# Designing a nanobody against a Bradyrhizobium putative endonuclease

The target is a putative endonuclease from Bradyrhizobium, and the binder is a nanobody. The site mixes greasy and charged surface: F52, F80, F85, I51, L78 and I81 lie close to acidic E27, E54 and D84 and basic R82. A binder must cover the nonpolar patches while giving each charge a suitable partner.

Target: MSDGAYLYVVKCSDESLYVGTTRTSLEARIAQHNAGTFAGYTHSRRPVQLIFSEWFDHVTDAIAAERKLKGWSRVKKLAFIRGDFTKLQTLAKRRS

Starting binder: QVQLQESGGGLVQAGGSLRLSCAASGRTSRILSMGWFRQAPGKEREFVATITWFDGVTYYTDSVKGRFTISRDNAKNTVYLQMNSLKPDDTAVYYCAARNSPRRDIYSQENYLYWGQGTQVTVSS

Predicted starting complex, target first:
Amino acid sequence: MSDGAYLYVVKCSDESLYVGTTRTSLEARIAQHNAGTFAGYTHSRRPVQLIFSEWFDHVTDAIAAERKLKGWSRVKKLAFIRGDFTKLQTLAKRRS
Amino acid sequence: QVQLQESGGGLVQAGGSLRLSCAASGRTSRILSMGWFRQAPGKEREFVATITWFDGVTYYTDSVKGRFTISRDNAKNTVYLQMNSLKPDDTAVYYCAARNSPRRDIYSQENYLYWGQGTQVTVSS
């Protein structure tokens, strides 16, 4: 059985970003969000759209990355998701 | 697996315009950005422009800013490169590319997994 997991980000109907992890298929997890399977943040903000995913070989690494990403501002999250690492580095220098 | 098909290249005089198109097919759901690289004779392939798939943010190399415009039509899985005010230095094979790799910057060709076969753009003086 795989010890890995996906880190993912969805854009919700209110344009907010939700960060999560899943050991199951990414497509199944997004379908579960949109079906209203989960009580919580995304339920009232459906439909959600997958905008980013990353596979980790170990679920503990995915969880650590999830916690780090959740702590970032929206502008940092978007720079990261877009692959704009020049902007991400600039934003990191100005934090505090 | 993603297949990319370019069109719209050709011969044009300096100051002229061309519009390149790139249609993506196959498993396009994981594409993070699509864009264009170019390779002039005897030179390395270089970044030209890219557009992020989910929200349409555009990035350009400095030498084309103000002259080239990248755009997308998500319904057709297609990106376009409108090239205006063309110069002889723009002469190159233009390649469409798609990036699906997280944590990789948008500028480096090695971060783009899928490539078209290229279309020739020739700008005569």
């Amino acid at each position: 059985m795989s010890d890995g997991a996906y880190l993912y980000v969805v854009k919700c109907s209110d344009e907010s970003l939700y960060v999560g992890t899943t050991r199951t298929s990414l497509e199944a997890r997004i379908a579960q969000h949109n079906a209203g399977t989960f009580a919580g943040y995304t339920h009232s903000r459906r439909p959600v759209q997958l905008i980013f995913s990353e596979w980790f070989d170990h679920v503990t690494d995915a969880i650590a990355a999830e916690r780090k990403l959740k702590g970032w501002s929206r502008v940092k999250k978007l720079a990261f998701i877009r692959g704009d690492f020049t902007k991400l580095q600039t934003l990191a220098k100005r934090r505090s | 697996q993603v297949q990319l098909q370019e069109s719209g290249g050709g011969l044009v005089q300096a100051g002229g315009s061309l519009r390149l198109s790139c249609a993506a097919s196959g498993r396009t759901s994981r594409i993070l950005s699509m864009g264009w690289f170019r390779q002039a004779p005897g030179k390395e392939r270089e970044f030209v422009a890219t557009i992020t798939w989910f929200d349409g943010v555009t990035y350009y190399t400095d030498s084309v800013k103000g002259r080239f415009t990248i755009s997308r039509d998500n319904a057709k899985n297609t990106v376009y490169l409108q090239m205006n005010s063309l110069k002889p230095d723009d002469t190159a094979v233009y390649y469409c590319a798609a990036r699906n790799s997280p944590r990789r910057d948008i500028y480096s060709q090695e971060n783009y997994l899928y490539w078209g076969q290229g279309t020739q753009v020739t700008v005569s003086s």

Numbering is sequential along each chain, not an antibody scheme. All structures here are computed, and every change in binding is a prediction rather than a measurement.

In the starting model, binder R30 in CDR1 forms a salt bridge with target E27. In CDR2, F54 covers I51, L78, I81 and R82, D55 pairs with R82, and Y59 hydrogen-bonds to D84. In CDR3, P102 and R103 meet the F52, E54 and F80 area, D105 lies against F85, and I106 shares a backbone hydrogen bond with G83. This design is the first reference.

## Step 1: R30L, D105R, Y107F

The substitutions are R30L in CDR1 and D105R and Y107F in CDR3. After them, the predicted affinity for the target is far lower, so the reference stays. Before the change, R30 pairs with E27, D105 packs against F85, and Y107 only grazes D84 and T86. The model of the variant settles on no reliable arrangement, so its new contacts cannot be read. Leucine cannot replace the charge pairing of R30, which may contribute, but the three effects are not separated.

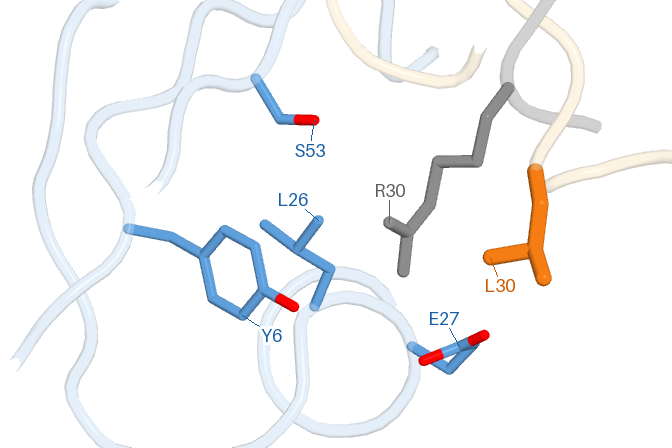
R30L near target residues L26 and E27, with the old side chain gray, the new one orange and the target blue. In every panel, a dashed line is a polar contact in that particular model; some don't hold up in repeat predictions, and the text doesn't count them.

## Step 2: S101L

This substitution replaces a small polar side chain in CDR3 with a larger, nonpolar one. In silico, the S101L variant's affinity improves on the reference, and it becomes the new reference. Neither S101 nor L101 makes a steady contact with the target in these models, so the contacts do not explain the gain.

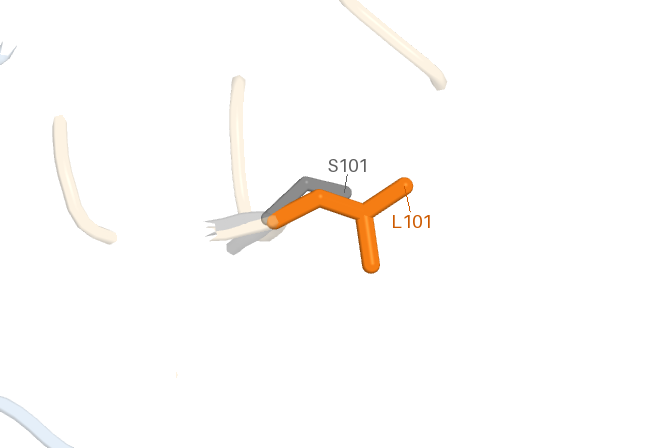
S101L in CDR3, where no target residue is close enough to be drawn.

## Step 3: R103P

R103 sits in CDR3, where it forms a salt bridge with target E54 and also packs against F80. The predicted effect of R103P on binding, judged against the reference, is a large reduction, and the substitution is dropped. P103 gains packing on F52 and F85 and keeps F80, but the salt bridge goes, and D105 loses its contact with F85. In this version of the loop, the added nonpolar contact probably does not repay the lost charge pairing.

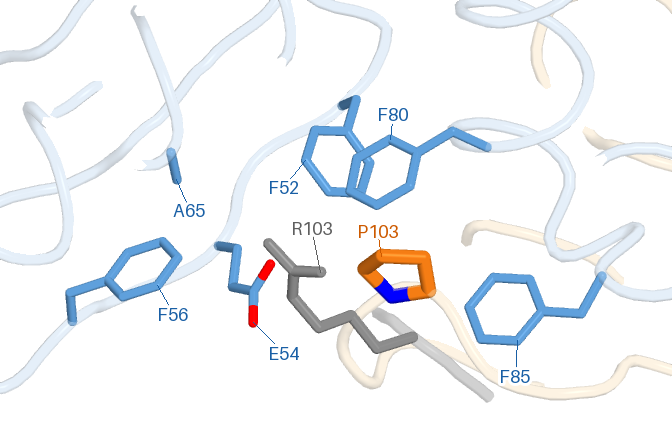
R103P beside target residues F52, E54, F80 and F85.

## Step 4: T52I, S108K

T52I lies in CDR2 and S108K in CDR3. Placed in the reference together, they favorably shift predicted binding to the target, and both are carried forward. Residue 52 packs against R82 before and after, while residue 108 has no steady target contact in either form. Isoleucine offers more nonpolar surface to the carbon chain of R82, which may help, but the pair is not tested apart.

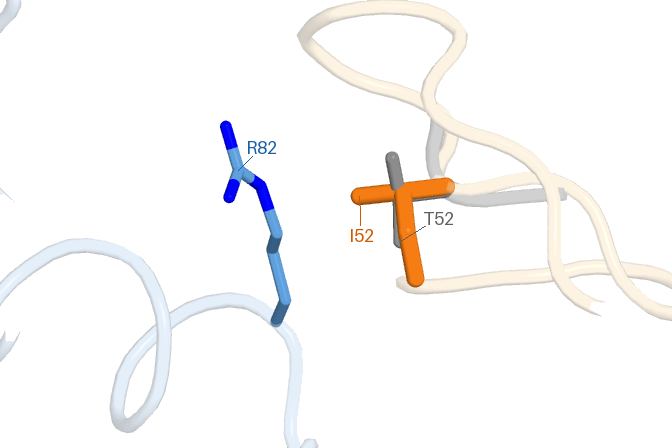
T52I against target residue R82.

## Step 5: F54W, Y59R, D105F

Two substitutions, F54W and Y59R, fall in CDR2, and D105F falls in CDR3. After them, the binder is predicted to hold on to the target far more loosely than the reference does, so none is kept. W54 still covers I51, L78 and I81 and adds K11, but loses R82. R59 exchanges tyrosine's hydrogen bond to D84 for a salt bridge, yet also lies close to the like-charged R82. F105 keeps the packing on F85, I106 now packs on D84, and Y107 hydrogen-bonds to D84. Repulsion between R59 and R82 may offset these gains, though the bundle hides each share.

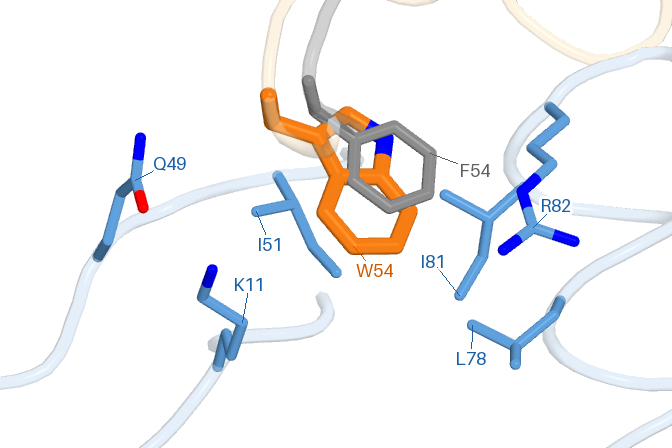
F54W among target residues K11, I51, L78, I81 and R82.

## Step 6: P102G

P102 sits in CDR3, packed against target F52 and E54. After P102G, the predicted affinity for the target is lower, and the reference is unchanged. G102 makes only slight contact with S53. Nearby, L101 now packs on L50 and I51, and the F54 backbone hydrogen-bonds to K11. Against that, R103 loses both its salt bridge with E54 and its packing on E54 and F80. The lost charge pairing is a likely part of the cost.

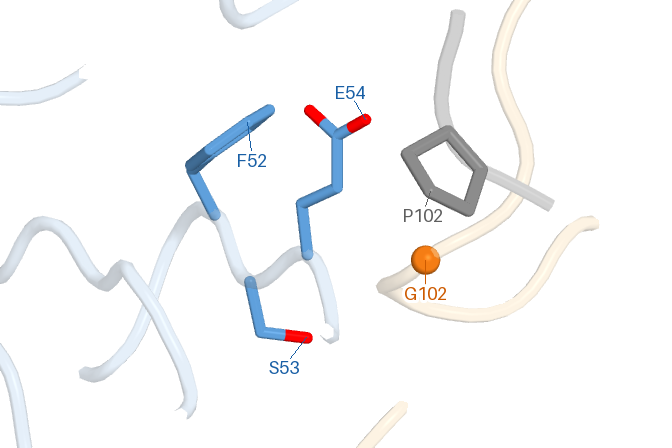
P102G near target residues F52, S53 and E54.

## Step 7: W53L, P102G, R103P

This step joins the two CDR3 substitutions already seen singly, P102G and R103P, with W53L in CDR2. In silico, the combined variant's affinity improves on the reference, and all three are carried forward. Residue 53 has no steady target contact before or after. G102 makes light contact with F52, S53 and I81, while P103 packs on F52, E54 and F80 in place of the arginine's salt bridge. R30 adds packing on L26, L32 packs on R82, and the F54 backbone hydrogen-bonds to K11, although F54 gives up its packing on R82. Glycine's small size may leave room for P103 to settle against the nonpolar surface. The contribution of W53L remains unknown.

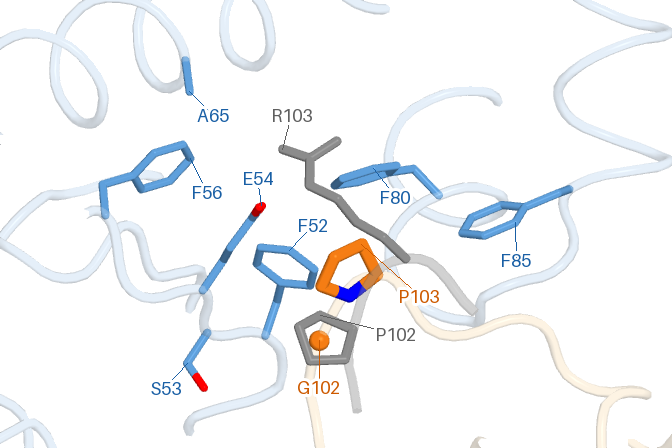
R103P and P102G beside target residues F52, S53, E54 and F80.

## Step 8: G102N

G102 is the small CDR3 residue just before P103. The predicted effect of G102N on binding, judged against the reference, is a large reduction, so glycine stays. N102 reaches only S53, and lightly. R27 gains a salt bridge with E27, but R30 loses L26, L32 loses R82, and I106 loses its packing on D84. A bulkier, polar side chain may fit poorly here, disturbing contacts elsewhere.

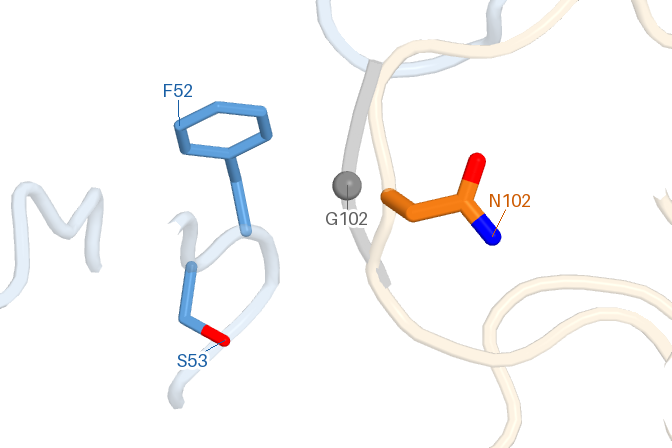
G102N near target residues F52 and S53.

## Step 9: R30M, D55W, L101V

The substitutions are R30M in CDR1, D55W in CDR2 and L101V in CDR3. Placed in the reference, they shift predicted binding to the target strongly and unfavorably, and are dropped. In the reference, R30 pairs with E27 and packs on L26, D55 pairs with R82, and L101 packs on L50, I51 and F52. The variant has no dependable modelled arrangement, so the fate of these contacts is unclear. Two charged partners are replaced by uncharged side chains, a plausible cause, but no single substitution can be blamed.

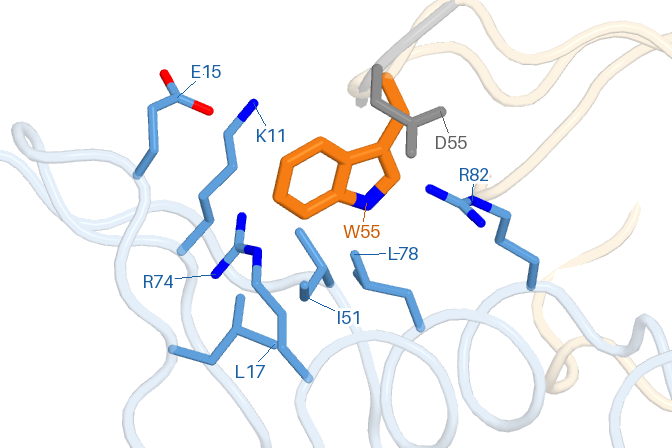
D55W laid onto the earlier design's pose, near target residues K11, L78 and R82.

## Step 10: D55I

Here the CDR2 position 55 changes alone, from acidic aspartate to nonpolar isoleucine. After D55I, the binder is predicted to hold on to the target far more loosely than the reference does, and D55 is retained. Again the model gives no trustworthy placement, so new contacts cannot be described. Isoleucine has no charge to pair with R82, which probably matters at this position.

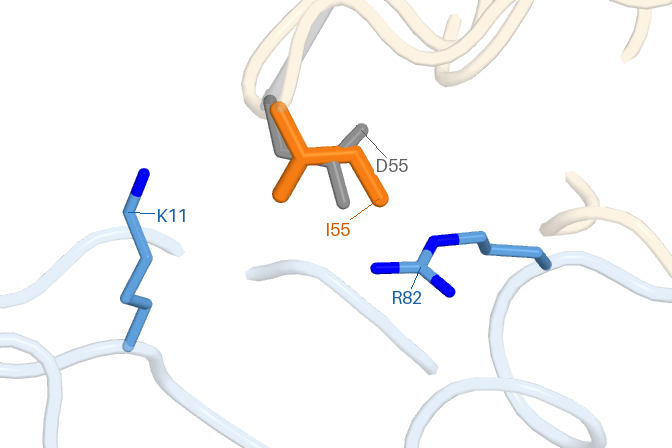
D55I laid onto the earlier design's pose, near target residues K11 and R82.

## Step 11: G102T, P103A

Both substitutions are neighbors in CDR3. After G102T and P103A, the predicted affinity for the target is lower, and the reference stands. T102 only brushes S53, while A103 still packs on F52 and F80 but loses E54. R27 gains a salt bridge with E27, whereas L32 loses R82 and I106 loses D84. Alanine's smaller nonpolar surface may weaken the packing at 103, but the two changes are not separated.

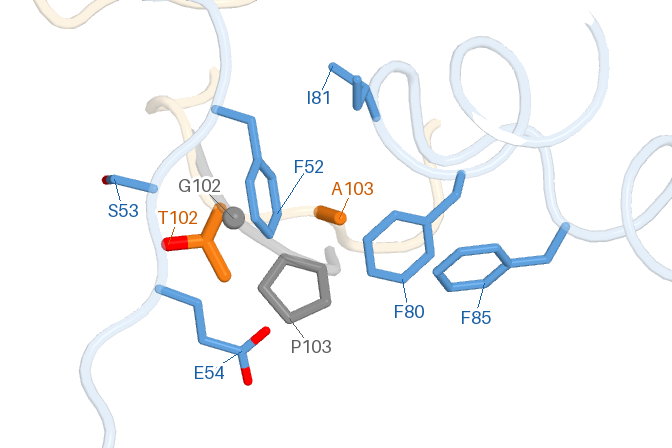
P103A and G102T near target residues F52, S53, E54 and F80.

## Step 12: P103M

This substitution tests a longer, flexible nonpolar side chain at CDR3 position 103. In silico, the P103M variant's affinity declines relative to the reference, so P103 stays. The proline packs on F52, E54 and F80, while M103 has no steady target contact. Being nonpolar is evidently not enough in this model; methionine's flexibility may make it harder to hold in place.

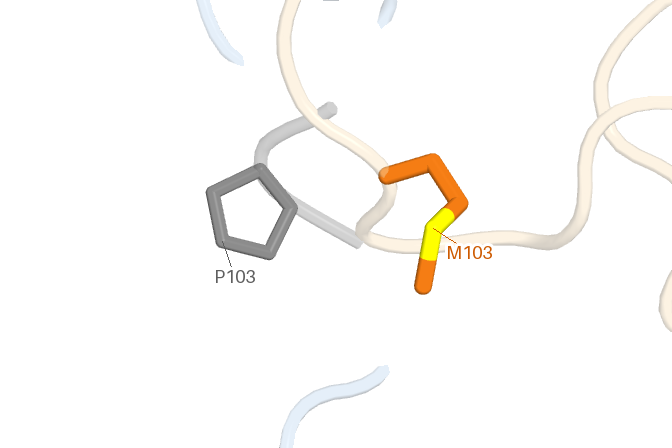
P103M with the old binder laid onto the new pose, where no target residue is close enough to be drawn.

## Step 13: G102R

G102R puts a long, positively charged side chain in CDR3, within reach of acidic E54. The predicted effect of G102R on binding, judged against the reference, is a large reduction, and it is not carried forward. R102 does form a salt bridge with E54, but P103 loses its packing on E54 and I106 its packing on D84. The new charge pair probably does not repay the cost of placing a large side chain here.

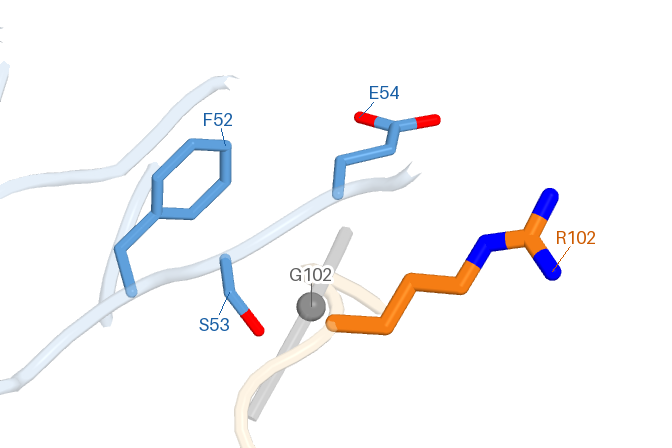
G102R near target residues F52, S53 and E54.

## Step 14: L32F, Y59E, G102A

The changes span all three loops: L32F in CDR1, Y59E in CDR2 and G102A in CDR3. Placed in the reference, they shift predicted binding to the target strongly and unfavorably, so none is retained. In the reference, L32 packs on R82, Y59 packs on and hydrogen-bonds to D84, and G102 makes light contacts. The variant's placement is too uncertain to compare. Y59E would set a negative charge near acidic D84, a likely liability, though its share is not isolated.

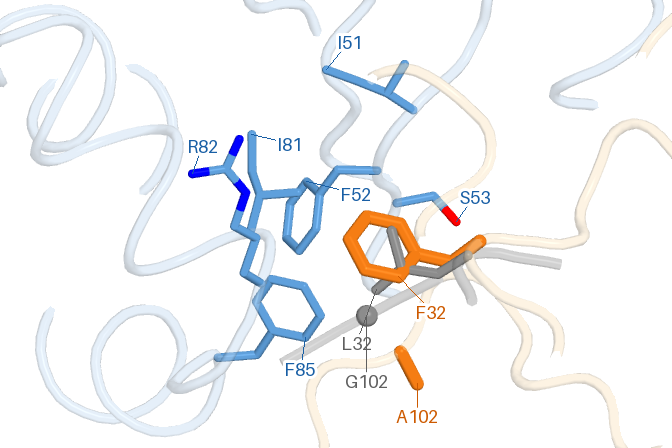
L32F and G102A near target residues F52, S53, I81 and R82.

## Step 15: I52V, L101T, P103L

I52V trims a CDR2 side chain, while L101T and P103L alter CDR3. After them, the binder is predicted to hold on to the target far more loosely than the reference does, and the reference is unchanged. V52 still packs on R82. T101 keeps F52 and hydrogen-bonds to S53, but loses L50 and I51. L103 hardly reaches E54 and loses F52 and F80, and I106 loses D84. The reduced nonpolar contact may outweigh the new hydrogen bond.

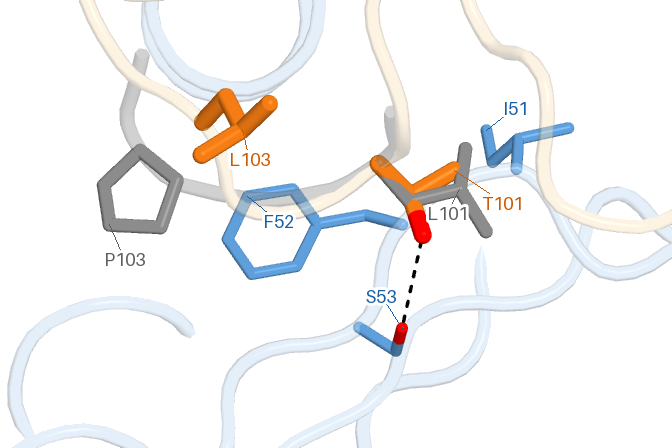
P103L and L101T with the old binder laid onto the new pose, near target residues I51, F52 and S53.

## Step 16: L101S, G102F, P103V

Three consecutive CDR3 residues change together. After L101S, G102F and P103V, the predicted affinity for the target is far lower, so the reference remains. S101 keeps only a faint touch on F52, F102 grazes S53 and E54, and V103 has no steady contact. L32 also loses R82, and I106 loses D84. The large aromatic ring at 102 does not make up for the lost packing on either side, though the three effects remain joined.

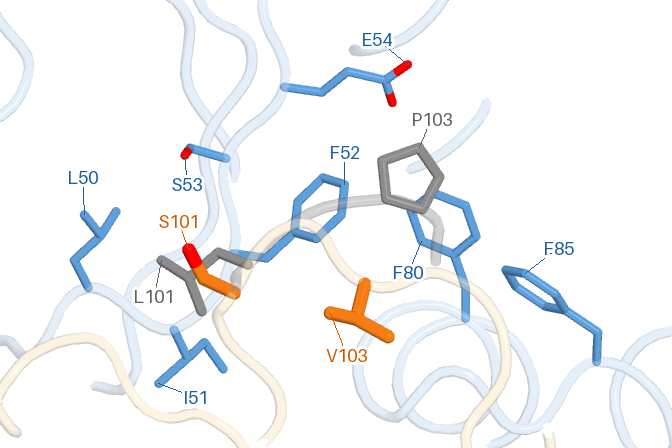
L101S and P103V near target residues L50, I51, F52, E54 and F80.

## The overall best design

The best design is the one from step 7. It carries T52I, W53L, S101L, P102G, R103P and S108K, and its predicted binding is far stronger than the starting binder's.

Final binder: QVQLQESGGGLVQAGGSLRLSCAASGRTSRILSMGWFRQAPGKEREFVATIILFDGVTYYTDSVKGRFTISRDNAKNTVYLQMNSLKPDDTAVYYCAARNLGPRDIYKQENYLYWGQGTQVTVSS

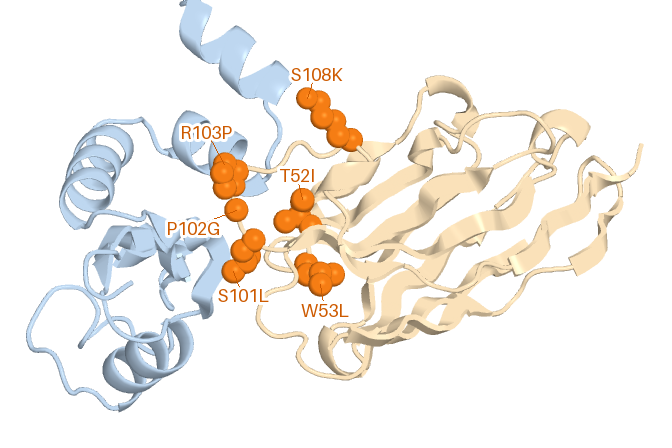
The whole final complex, with the target pale blue, the binder pale orange and the side chains that differ from the start shown as orange spheres.

## What this target wants from a binder

The predictions favor a binder that matches charges at the edges and packs compact nonpolar groups between them. D55 is the clearest charged position: isoleucine alone costs much predicted affinity, so keep an acidic partner for R82. R30 probably deserves similar care as the partner of E27, though it is only changed within bundles.

At 101, leucine is favored over the original serine, and it covers L50, I51 and F52 in the final model. Valine, threonine and serine appear there later only in losing combinations. At 102, context matters. Glycine is unfavorable alone beside R103 but belongs to the winning combination with P103. In that setting, asparagine and arginine each lose clearly, so avoid adding bulk, even to reach E54. P103 then suits F52, E54 and F80, and methionine is a poor replacement.

Keep nonpolar I52 against R82 and aromatic F54 over I51, L78 and I81. Y59 serves D84, and neither charged replacement appears in a favorable combination. D105 is also best left alone, with the same doubt about bundled changes. R99, V57 and I106 contact R82, G83 or D84 but are never substituted, so preserving them is a cautious choice, not a tested rule.